The binder covers a surface of loops, helices and short stretches of strand on a cytidyltransferase-like domain-containing protein from flowering plants (Mesangiospermae), where aromatic side chains lie beside basic ones. All structures and binding outcomes here are computed predictions, not measurements.

Target: MQSILEQVELRSVTWLSYCVSHLFRAIANACKVPGTFVPDLIESDVSDEQEREFSEDQELEQLINGEISFKVYPFSKDNSNGERRIILPGSFNPLHEGHLKLLEVATSICGGGYPCFEISAINADKPPLSISQIKDRVKQFEKAGKTIILSNQPYFYKKAEIFPGSAFVIGADTAARLINPKYYDGDYNKMLMILNGCKATGCTFLVGGRNVDGVFKVLDDLDIPEELKDMFITIPEEKFRIDISSTELRKKLGKQ

Starting design, a 63-residue minibinder: EMTEDEQFEDFIDNPEKYGYSASDAKAFIGLLPNLYSDDYEDFKEAFKEAIREGRKPKLPRRF

Structure prediction before any mutation:
């Protein structure tokens, strides 16, 4: 409730700022006095910046409201080249070199493609991110020169519908949960139906090893159903192993 | 007596024991396979903090 009200108030303030900027420009033009005032340069600079911020805020609001399903940064990084997307989803709080290396290795295993990071703007185990927090997350990728997708689809089967033919890079712990019938009401056939739906979109999962409570898990440790085995592909440990996480980095930084 | 890790597994397996409706429990369980590794770790840590402070653990939201 509170975060929804805050977003509405922020949107209203942004819209008012946009309207005020255009009103000032209209008044300045109507009141021009020859040679005494040059408001256009200043008004134009402020108006362009406010219009850009308003447009970005409006797009982010549309994403959170479900009016659009995803937005790619930087602009014009759509899949017009026909390249297969290699998507590393995560929260990236913060982004670290382990994330960068993992996506690089995964892309190489695929024989090339279009590497993308992905954040769900709607995260079910946390309050929704504010627009300011989303922009801070996006700035990390701008500084790293990397492509980031913001989506509103936290479920892999839904991500597969918006990004058909993609490869998703996940940890072995996530893969283990994906194939555990207990998360599908104990219904093994329901699990198979959902995962075959992902397969039918042409999507695959690239599975990296991960330390979980002191045990290093890999894809080979998992009992993947036979009909799904070709959808799951190992990222070999010798090509990639990183034991640091964003959670551990935040703990180290936040404990000061 | 259960360790914090054992309490977390009990919560995952039996969210109704922790005061959640059957409907919320079902939605919660359905979301878990879709959590990224770091988000799952954050969720586990948030659970442990809630237990230490005597608060009701939160469920992940469903859309």
């Amino acid at each position: 409730m509170q975060s929804i009200l805050e977003q509405v108030e922020l949107r209203s303030v942004t819209w008012l700022s946009y309207c005020v900027s255009h009103l000032f420009r209209a008044i300045a033009n109507a009141c021009k006095v020859p040679g005494t005032f040059v408001p256009d340069l200043i008004e134009s600079d402020v108006s362009d910046e406010q219009e850009r911020e308003f447009s970005e805020d409006q797009e982010l609001e549309q994403l959170i409201n479900g009016e659009i399903s995803f937005k790619v940064y930087p602009f014009s990084k759509d899949n017009s080249n026909g390249e297969r997307r290699i998507i590393l989803p995560g929260s990236f709080n913060p982004l670290h070199e382990g994330h960068l290396k993992l996506l690089e290795v995964a892309t190489s295993i695929c024989g090339g493609g279009y590497p993308c990071f992905e954040i769900s703007a709607i995260n079910a185990d946390k309050p929704p991110l504010s627009i300011s927090q989303i922009k801070d997350r996006v700035k990390q990728f701008e500084k790293a020169g990397k492509t980031i997708i913001l989506s509103n689809q936290p479920y892999f089967y839904k991500k597969a519908e918006i990004f058909p033919g993609s490869a998703f890079v996940i940890g072995a712990d996530t893969a283990a949960r994906l194939i555990n019938p207990k998360y599908y009401d104990g219904d093994y056939n329901k699990m198979l139906m959902i995962l075959n739906g992902c397969k039918a979109t042409g999507c695959t999962f690239l599975v990296g090893g991960r330390n979980v409570d002191g045990v290093f898990k890999v894809l080979d440790d998992l009992d993947i159903p036979e009909e799904l085995k070709d959808m799951f592909i190992t990222i070999p440990e010798e090509k990639f192993r990183i034991d640091i996480s964003s959670t551990e980095l935040r703990k180290k930084l936040g404990k000061q | 007596e259960m360790t914090e890790d054992e309490q977390f597994e009990d919560f995952i397996d039996n969210p109704e024991k922790y005061g959640y409706s059957a409907s919320d429990a079902k939605a919660f369980i359905g979301l878990l396979p879709n959590l990224y590794s770091d988000d799952y770790e954050d969720f586990k840590e948030a659970f442990k903090e809630a237990i230490r402070e005597g608060r009701k653990p939160k469920l992940p939201r469903r859309f």

Every substitution is in the binder, and each mutant is built from the best design so far.

The first mutant combines Ile29→Lys and Leu59→Trp. Ile29, in the second helix, rests on the target's Tyr183, while Leu59, in the tail, has no stable partner. The predicted grip on the target tightens, and both substitutions are kept. Lys29 only grazes Tyr183 and Trp59 only grazes the target's Ala124, so the contacts do not explain the gain.

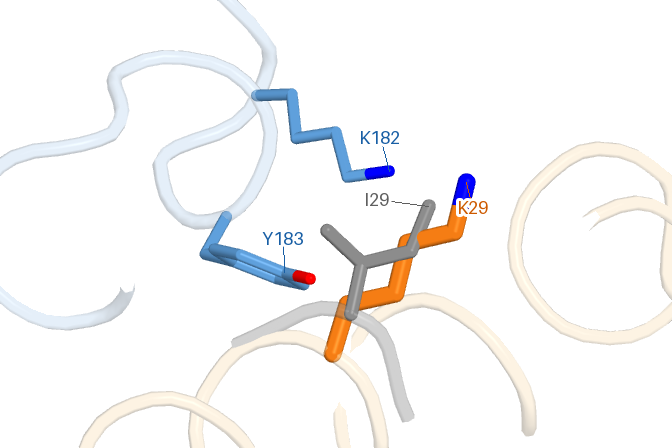
Ile29→Lys beside target Lys182 and Tyr183, with the old side chain gray, the new one orange and target residues blue. These views use one predicted model apiece and draw its polar contacts as dashes; a bond that most other predictions lack is treated as absent in the text.

Next come Leu32→Glu, Phe43→Leu and Arg61→Ala. Leu32 lies against the target's Tyr183 and hydrogen-bonds through its backbone to Arg177; Phe43 has no steady contact, and Arg61 brushes target Asn123. With these in place, the binder is predicted to fall far below the best design so far. No reliable pose emerges. Putting a charge against an aromatic ring is a plausible cause, though not an isolated one.

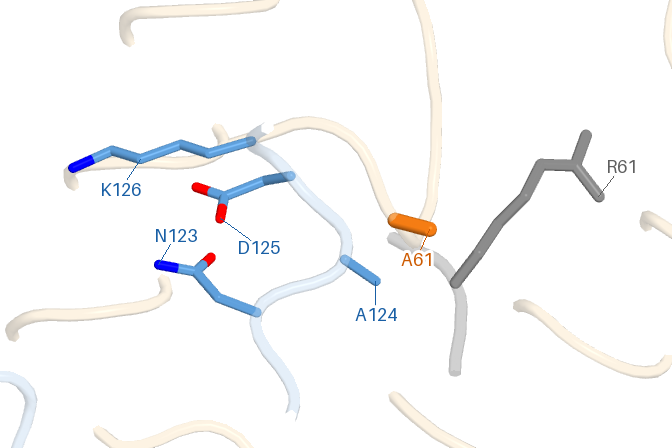
Arg61→Ala near target Asn123 to Lys126, with the mutant laid onto the earlier pose.

Asn34→Ser, Ser37→Tyr and Phe43→Leu are tried together. Asn34 sits against the target's Tyr155 and Phe156, hydrogen-bonding to the latter's backbone. Ser37 hydrogen-bonds to target Asp173 and touches Arg210, and Phe43 has no partner. Following these substitutions, modelled binding is weaker. Ser34 keeps the contacts and Leu43 adds none, while Tyr37 gives up Asp173 and reaches target Leu102, Gly171 and Ile242. Binder Leu35 loses its bond to Arg177 and Lys44 its salt bridge to Asp213, suggesting that the ring displaces its neighbours.

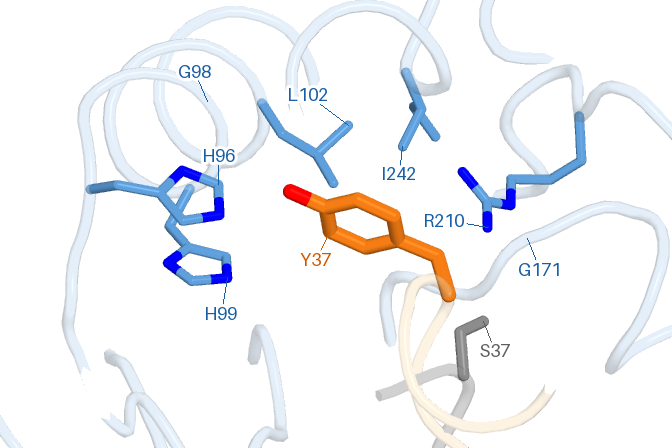
Ser37→Tyr among target Leu102, Gly171, Arg210 and Ile242.

Asn34→Asp is paired with Tyr36→Trp. Asn34 contacts the target's Tyr155 and Phe156; Tyr36, in the central loop, lies on Pro89, Gly90 and Phe156 and hydrogen-bonds to Glu118 and Lys159. The computed grip loosens sharply. Asp34 retains the contacts, but Trp36 loses both hydrogen bonds and shifts toward target Leu88, His99 and Ile170. Either the larger ring or the new charge beside aromatic residues could be responsible.

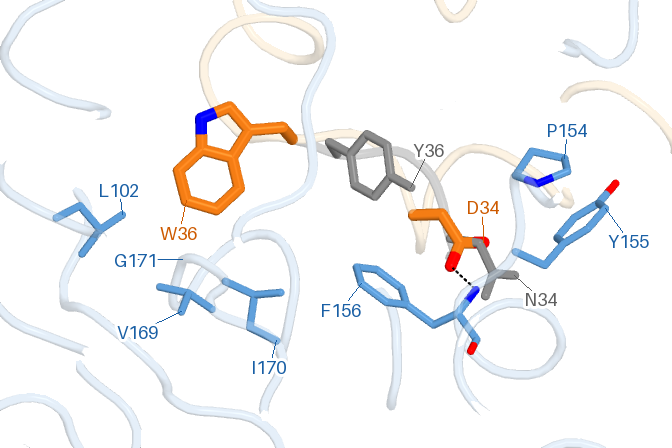
Tyr36→Trp and Asn34→Asp with target Tyr155, Phe156 and Ile170.

Asp13→Trp and Phe43→Tyr alter a first-helix residue salt-bridged to the target's Lys182 and a third-helix residue with no lasting contact. With this pair, the binder is predicted to underperform the best design so far. Trp13 leans on Lys182 and Tyr183, and Tyr43 finds no partner. Packing is probably a poor exchange for the charge pair here.

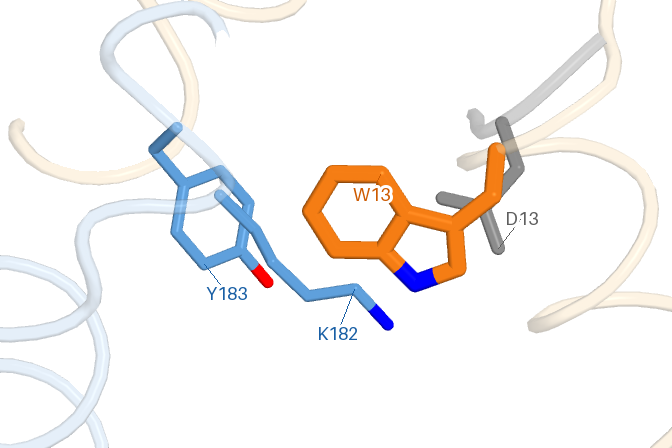
Asp13→Trp beside target Lys182 and Tyr183.

Another mutant carries Asn34→Trp, Tyr40→Lys and Arg62→Trp. Asn34 fits against the target's Tyr155 and Phe156, Tyr40 rests on Arg177, and Arg62 has no regular contact. Following these changes, the binder is expected to bind far more weakly. Its placement becomes uncertain. Trp34 may be too bulky, and Lys40 may repel Arg177.

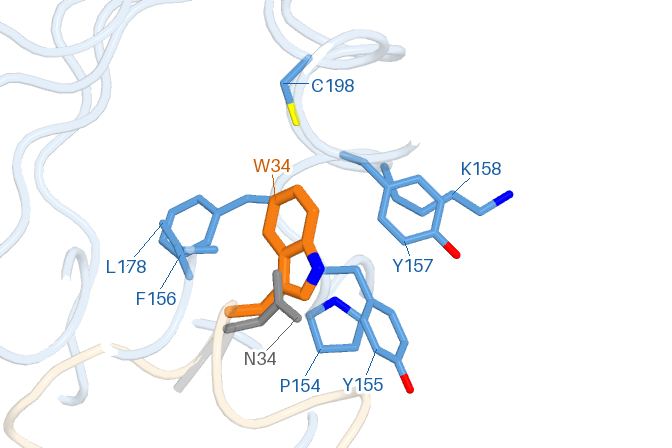
Asn34→Trp near target Tyr155, Phe156 and Leu178, with the mutant laid onto the earlier pose.

Ile12→Val, Ala27→Lys and Tyr36→Pro follow. Ile12 and Ala27 just reach the target's Tyr183 and Tyr155 respectively, while Tyr36 has its packing and its hydrogen bonds to Glu118 and Lys159. The modelled grip tightens, and all three are carried forward. Val12 and Lys27 remain marginal, Pro36 keeps only Pro89 and Gly90, and binder Phe63 gains target Ala121. The tyrosine's hydrogen bonds appear dispensable. Proline may stiffen the loop in a useful shape, though its share of the gain is unknown.

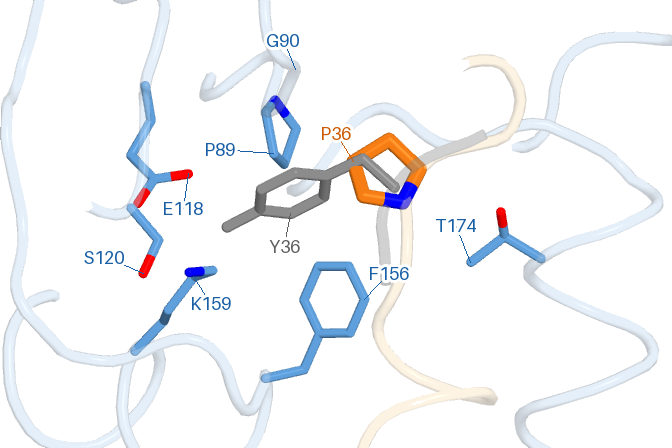
Tyr36→Pro with target Pro89, Gly90, Glu118, Phe156 and Lys159.

Leu31→Ile, Arg62→Val and Phe63→Ala come as a set. Leu31 touches the target's Pro154 and Tyr155, Arg62 skims Ile122, and Phe63 spreads over Ile119 to Ala121, Leu129 and Ile134. With these in place, the binder roughly matches the best design so far in prediction, and they are not kept. Ile31 meets Ala124 and Tyr155, Val62 makes a backbone hydrogen bond to Asn123, and Ala63 retains Ile119 and Ser120. The terminal ring seems to contribute little, unless the new bond compensates.

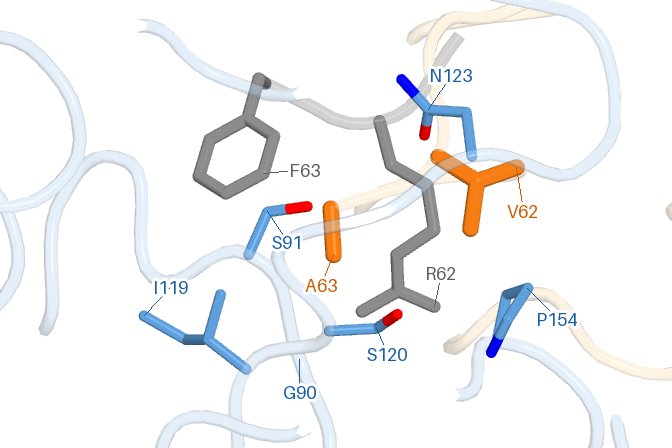
Phe63→Ala and Arg62→Val near target Ile119, Ser120 and Asn123, with the old binder laid onto the new pose.

Lys26→Asn, Glu41→Asp and Asp42→Glu change charged positions. Lys26 pairs with the target's Asp185, Glu41 hardly reaches Arg210, and Asp42 bonds to Thr247 and Arg250. Following this, predicted binding is about as strong as before, and the mutant is set aside. Asp41 forms a salt bridge with Arg210, albeit near the like-charged Asp173. Asn26 loses the bridge to Asp185, and Glu42 keeps only Arg250. Gains and losses may cancel.

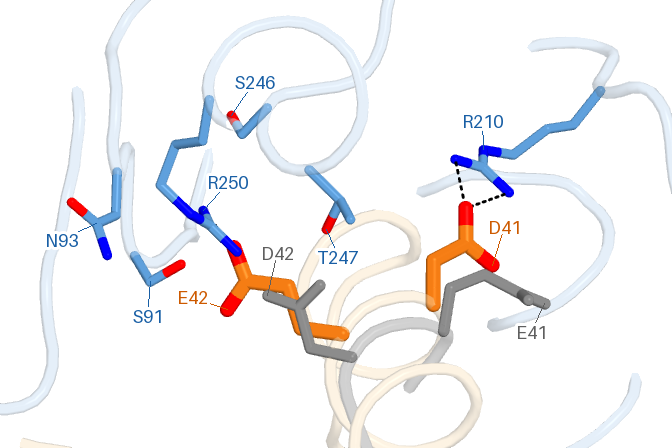
Asp42→Glu and Glu41→Asp with target Arg210, Thr247 and Arg250.

Lys26→Leu, Tyr40→Phe and Phe63→Tyr replace the residues on the target's Asp185, Arg177 and the patch around Ile119 and Leu129, respectively. The computed grip neither tightens nor loosens appreciably, so nothing is retained. Leu26 touches Asp185 without a charge pair, Phe40 still lies on Arg177, and Tyr63 moves to Asn123. Binder Glu45 gains a salt bridge to Lys251. Position 40 apparently manages without its hydroxyl.

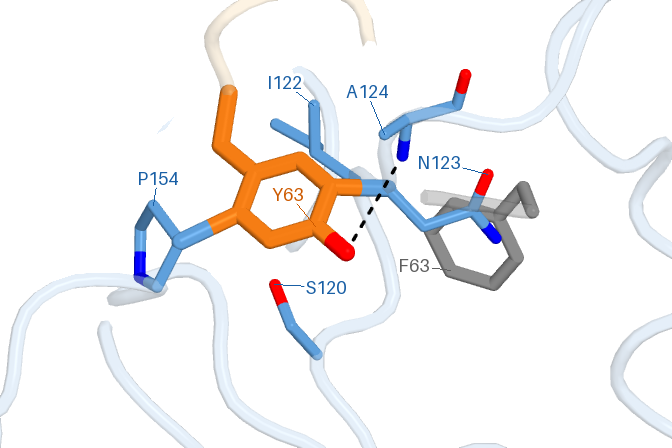
Phe63→Tyr near target Ser120 and Asn123, with the old binder laid onto the new pose.

Phe28→Leu and Gly30→Ala accompany Glu41→Asp. Phe28 has no steady partner, Gly30 grazes the target's Tyr155 and Tyr183, and Glu41 grazes Arg210. With these in place, the binder is predicted to outperform the best design so far, and it takes over that role. Leu28 and Ala30 add no firm contact, while Asp41 again bridges to Arg210. Binder Asp24, Lys27 and Trp59 now bond to target Lys126, Asp125 and Asn123 respectively, though other contacts lapse, including Lys26 with Asp185. Asp41 brought no net gain in its earlier combination, so a reseated second helix, perhaps steadied by alanine, may matter too.

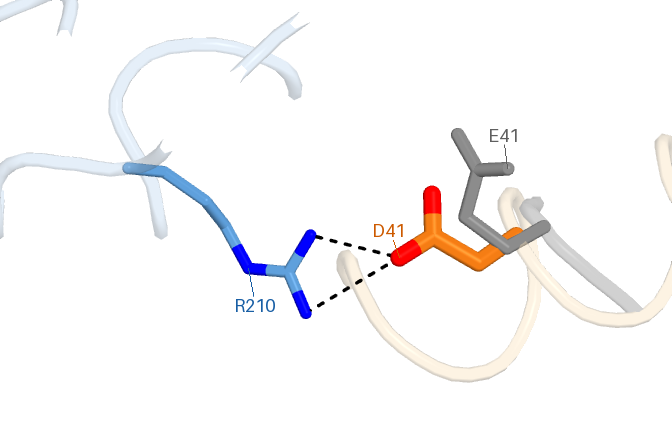
Glu41→Asp beside target Arg210.

Glu9→Gln, Pro33→Glu and Trp59→Asn are then combined. Glu9 pairs with the target's Lys182, Pro33 nestles against Arg177, Leu178 and Tyr183, and Trp59 contacts Asn123 and Lys126. Following these substitutions, modelled binding is much weaker. No dependable pose is found. A carboxylate probably suits the largely nonpolar seat of Pro33 poorly, but all three changes disturb existing contacts.

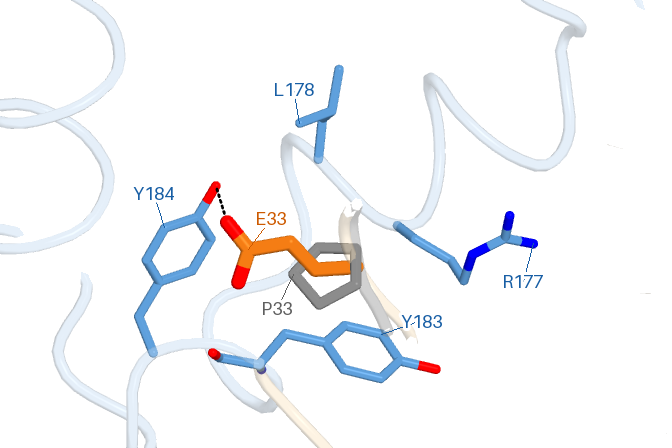
Pro33→Glu with target Arg177, Leu178, Tyr183 and Tyr184.

Lys58→Ala and Phe63→Arg both lie in the tail. Lys58 has no stable contact, and Phe63 now rests on the target's Leu129, Gln133 and Arg137. The predicted grip is essentially unchanged, and neither is adopted. Ala58 stays free, while Arg63 makes backbone hydrogen bonds with Asn93 and Arg137 but approaches the positive Arg250. The terminus looks adaptable.

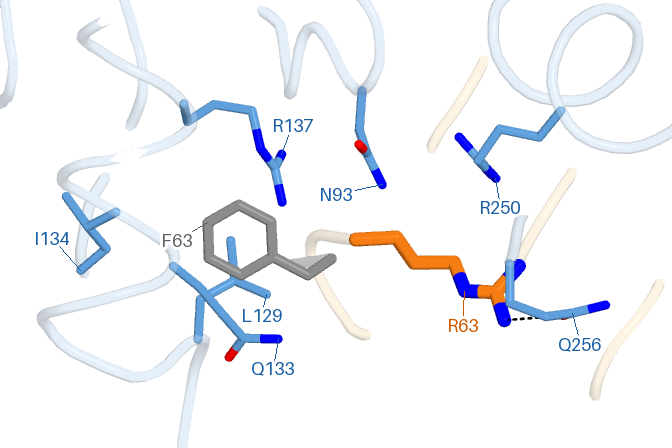
Phe63→Arg among target Asn93, Leu129, Arg137 and Arg250.

Leu35→Tyr, Asp38→Lys and Phe63→Gln form another set. The Leu35 backbone bonds to the target's Thr174 and Arg177, Asp38 engages His99, Arg210 and Ser245, and Phe63 lies by Leu129. With these in place, the binder is expected to trail the best design so far by a wide margin. Tyr35 keeps the backbone bonds and reaches Asn123 and Asp125, as binder Asp24, Lys27 and Trp59 lose their bonds to that loop. Gln63 drifts free. Lys38 forfeits His99 and Arg210 and sits near Arg250, making charge reversal a likely culprit, possibly with crowding from Tyr35.

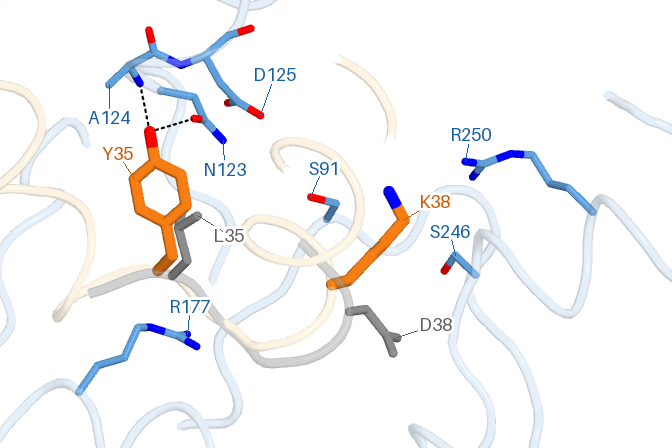
Leu35→Tyr and Asp38→Lys with target Asn123, Asp125, Ser246 and Arg250.

Lys29→Glu is combined with Asn34→Ser. Lys29 lightly touches the target's Lys182 and Tyr183, and Asn34 holds Tyr155 and Phe156. Following this pair, computed binding is weaker, and the mutant is dropped. Glu29 packs closer and bonds to the backbone of target Asp185, but near its negative charge. Ser34 preserves the contacts, yet binder Asp24 and Lys27 lose their salt bridges and Pro33 leaves Arg177. Repulsion may contribute, as may serine, since both mutants carrying it decline.

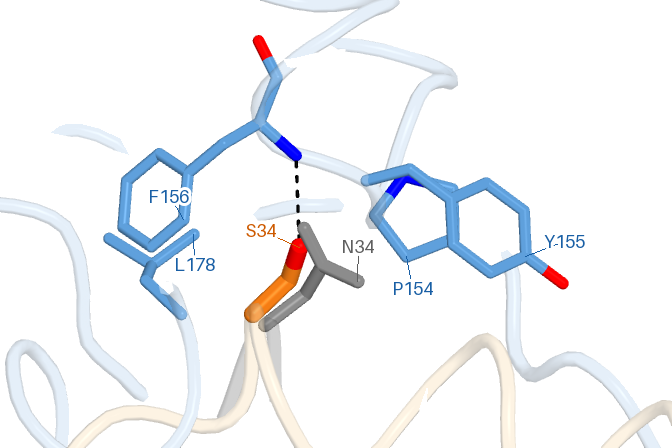
Asn34→Ser beside target Pro154, Tyr155, Phe156 and Leu178.

The best design overall carries Ile12→Val, Ala27→Lys, Phe28→Leu, Ile29→Lys, Gly30→Ala, Tyr36→Pro, Glu41→Asp and Leu59→Trp. It is predicted to bind far better than the start, with a confidently modelled interface.

Final design: EMTEDEQFEDFVDNPEKYGYSASDAKKLKALLPNLPSDDYDDFKEAFKEAIREGRKPKWPRRF

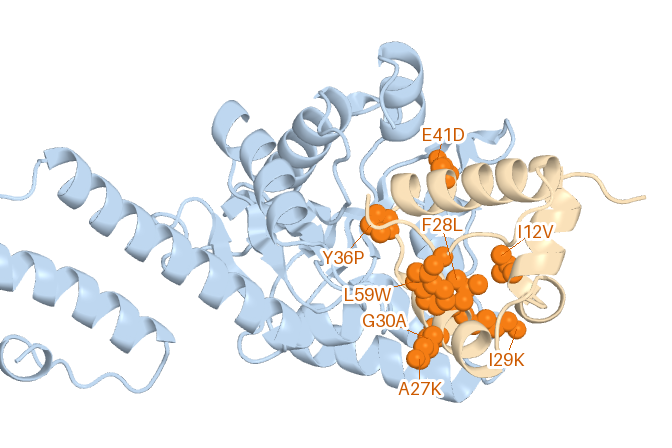
The whole final complex, with the target pale blue, the binder pale orange and side chains that differ from the start as orange spheres.

For this target, the predictions favor a compact core at binder positions 32 to 37: nonpolar Leu32 and Pro33 against the target's Tyr183, Asn34 at Tyr155 and Phe156, the Leu35 backbone on Thr174 and Arg177, proline at 36 and a small polar residue at 37. An aromatic ring at 40 suits Arg177. Around this core they favor acids, with binder Asp38 and Asp41 facing Arg210, Asp42 facing Arg250, Glu45 facing Lys251, and Glu9 and Asp13 facing Lys182. Binder Asp24 and Lys27 complement target Lys126 and Asp125, while positions 26 and 63 tolerate variety. The predictions disfavor acids at 32 to 34, added bulk at 34 to 37, lysine at 38 or 40, and loss of the acid at 13, although each of these is seen only alongside other substitutions.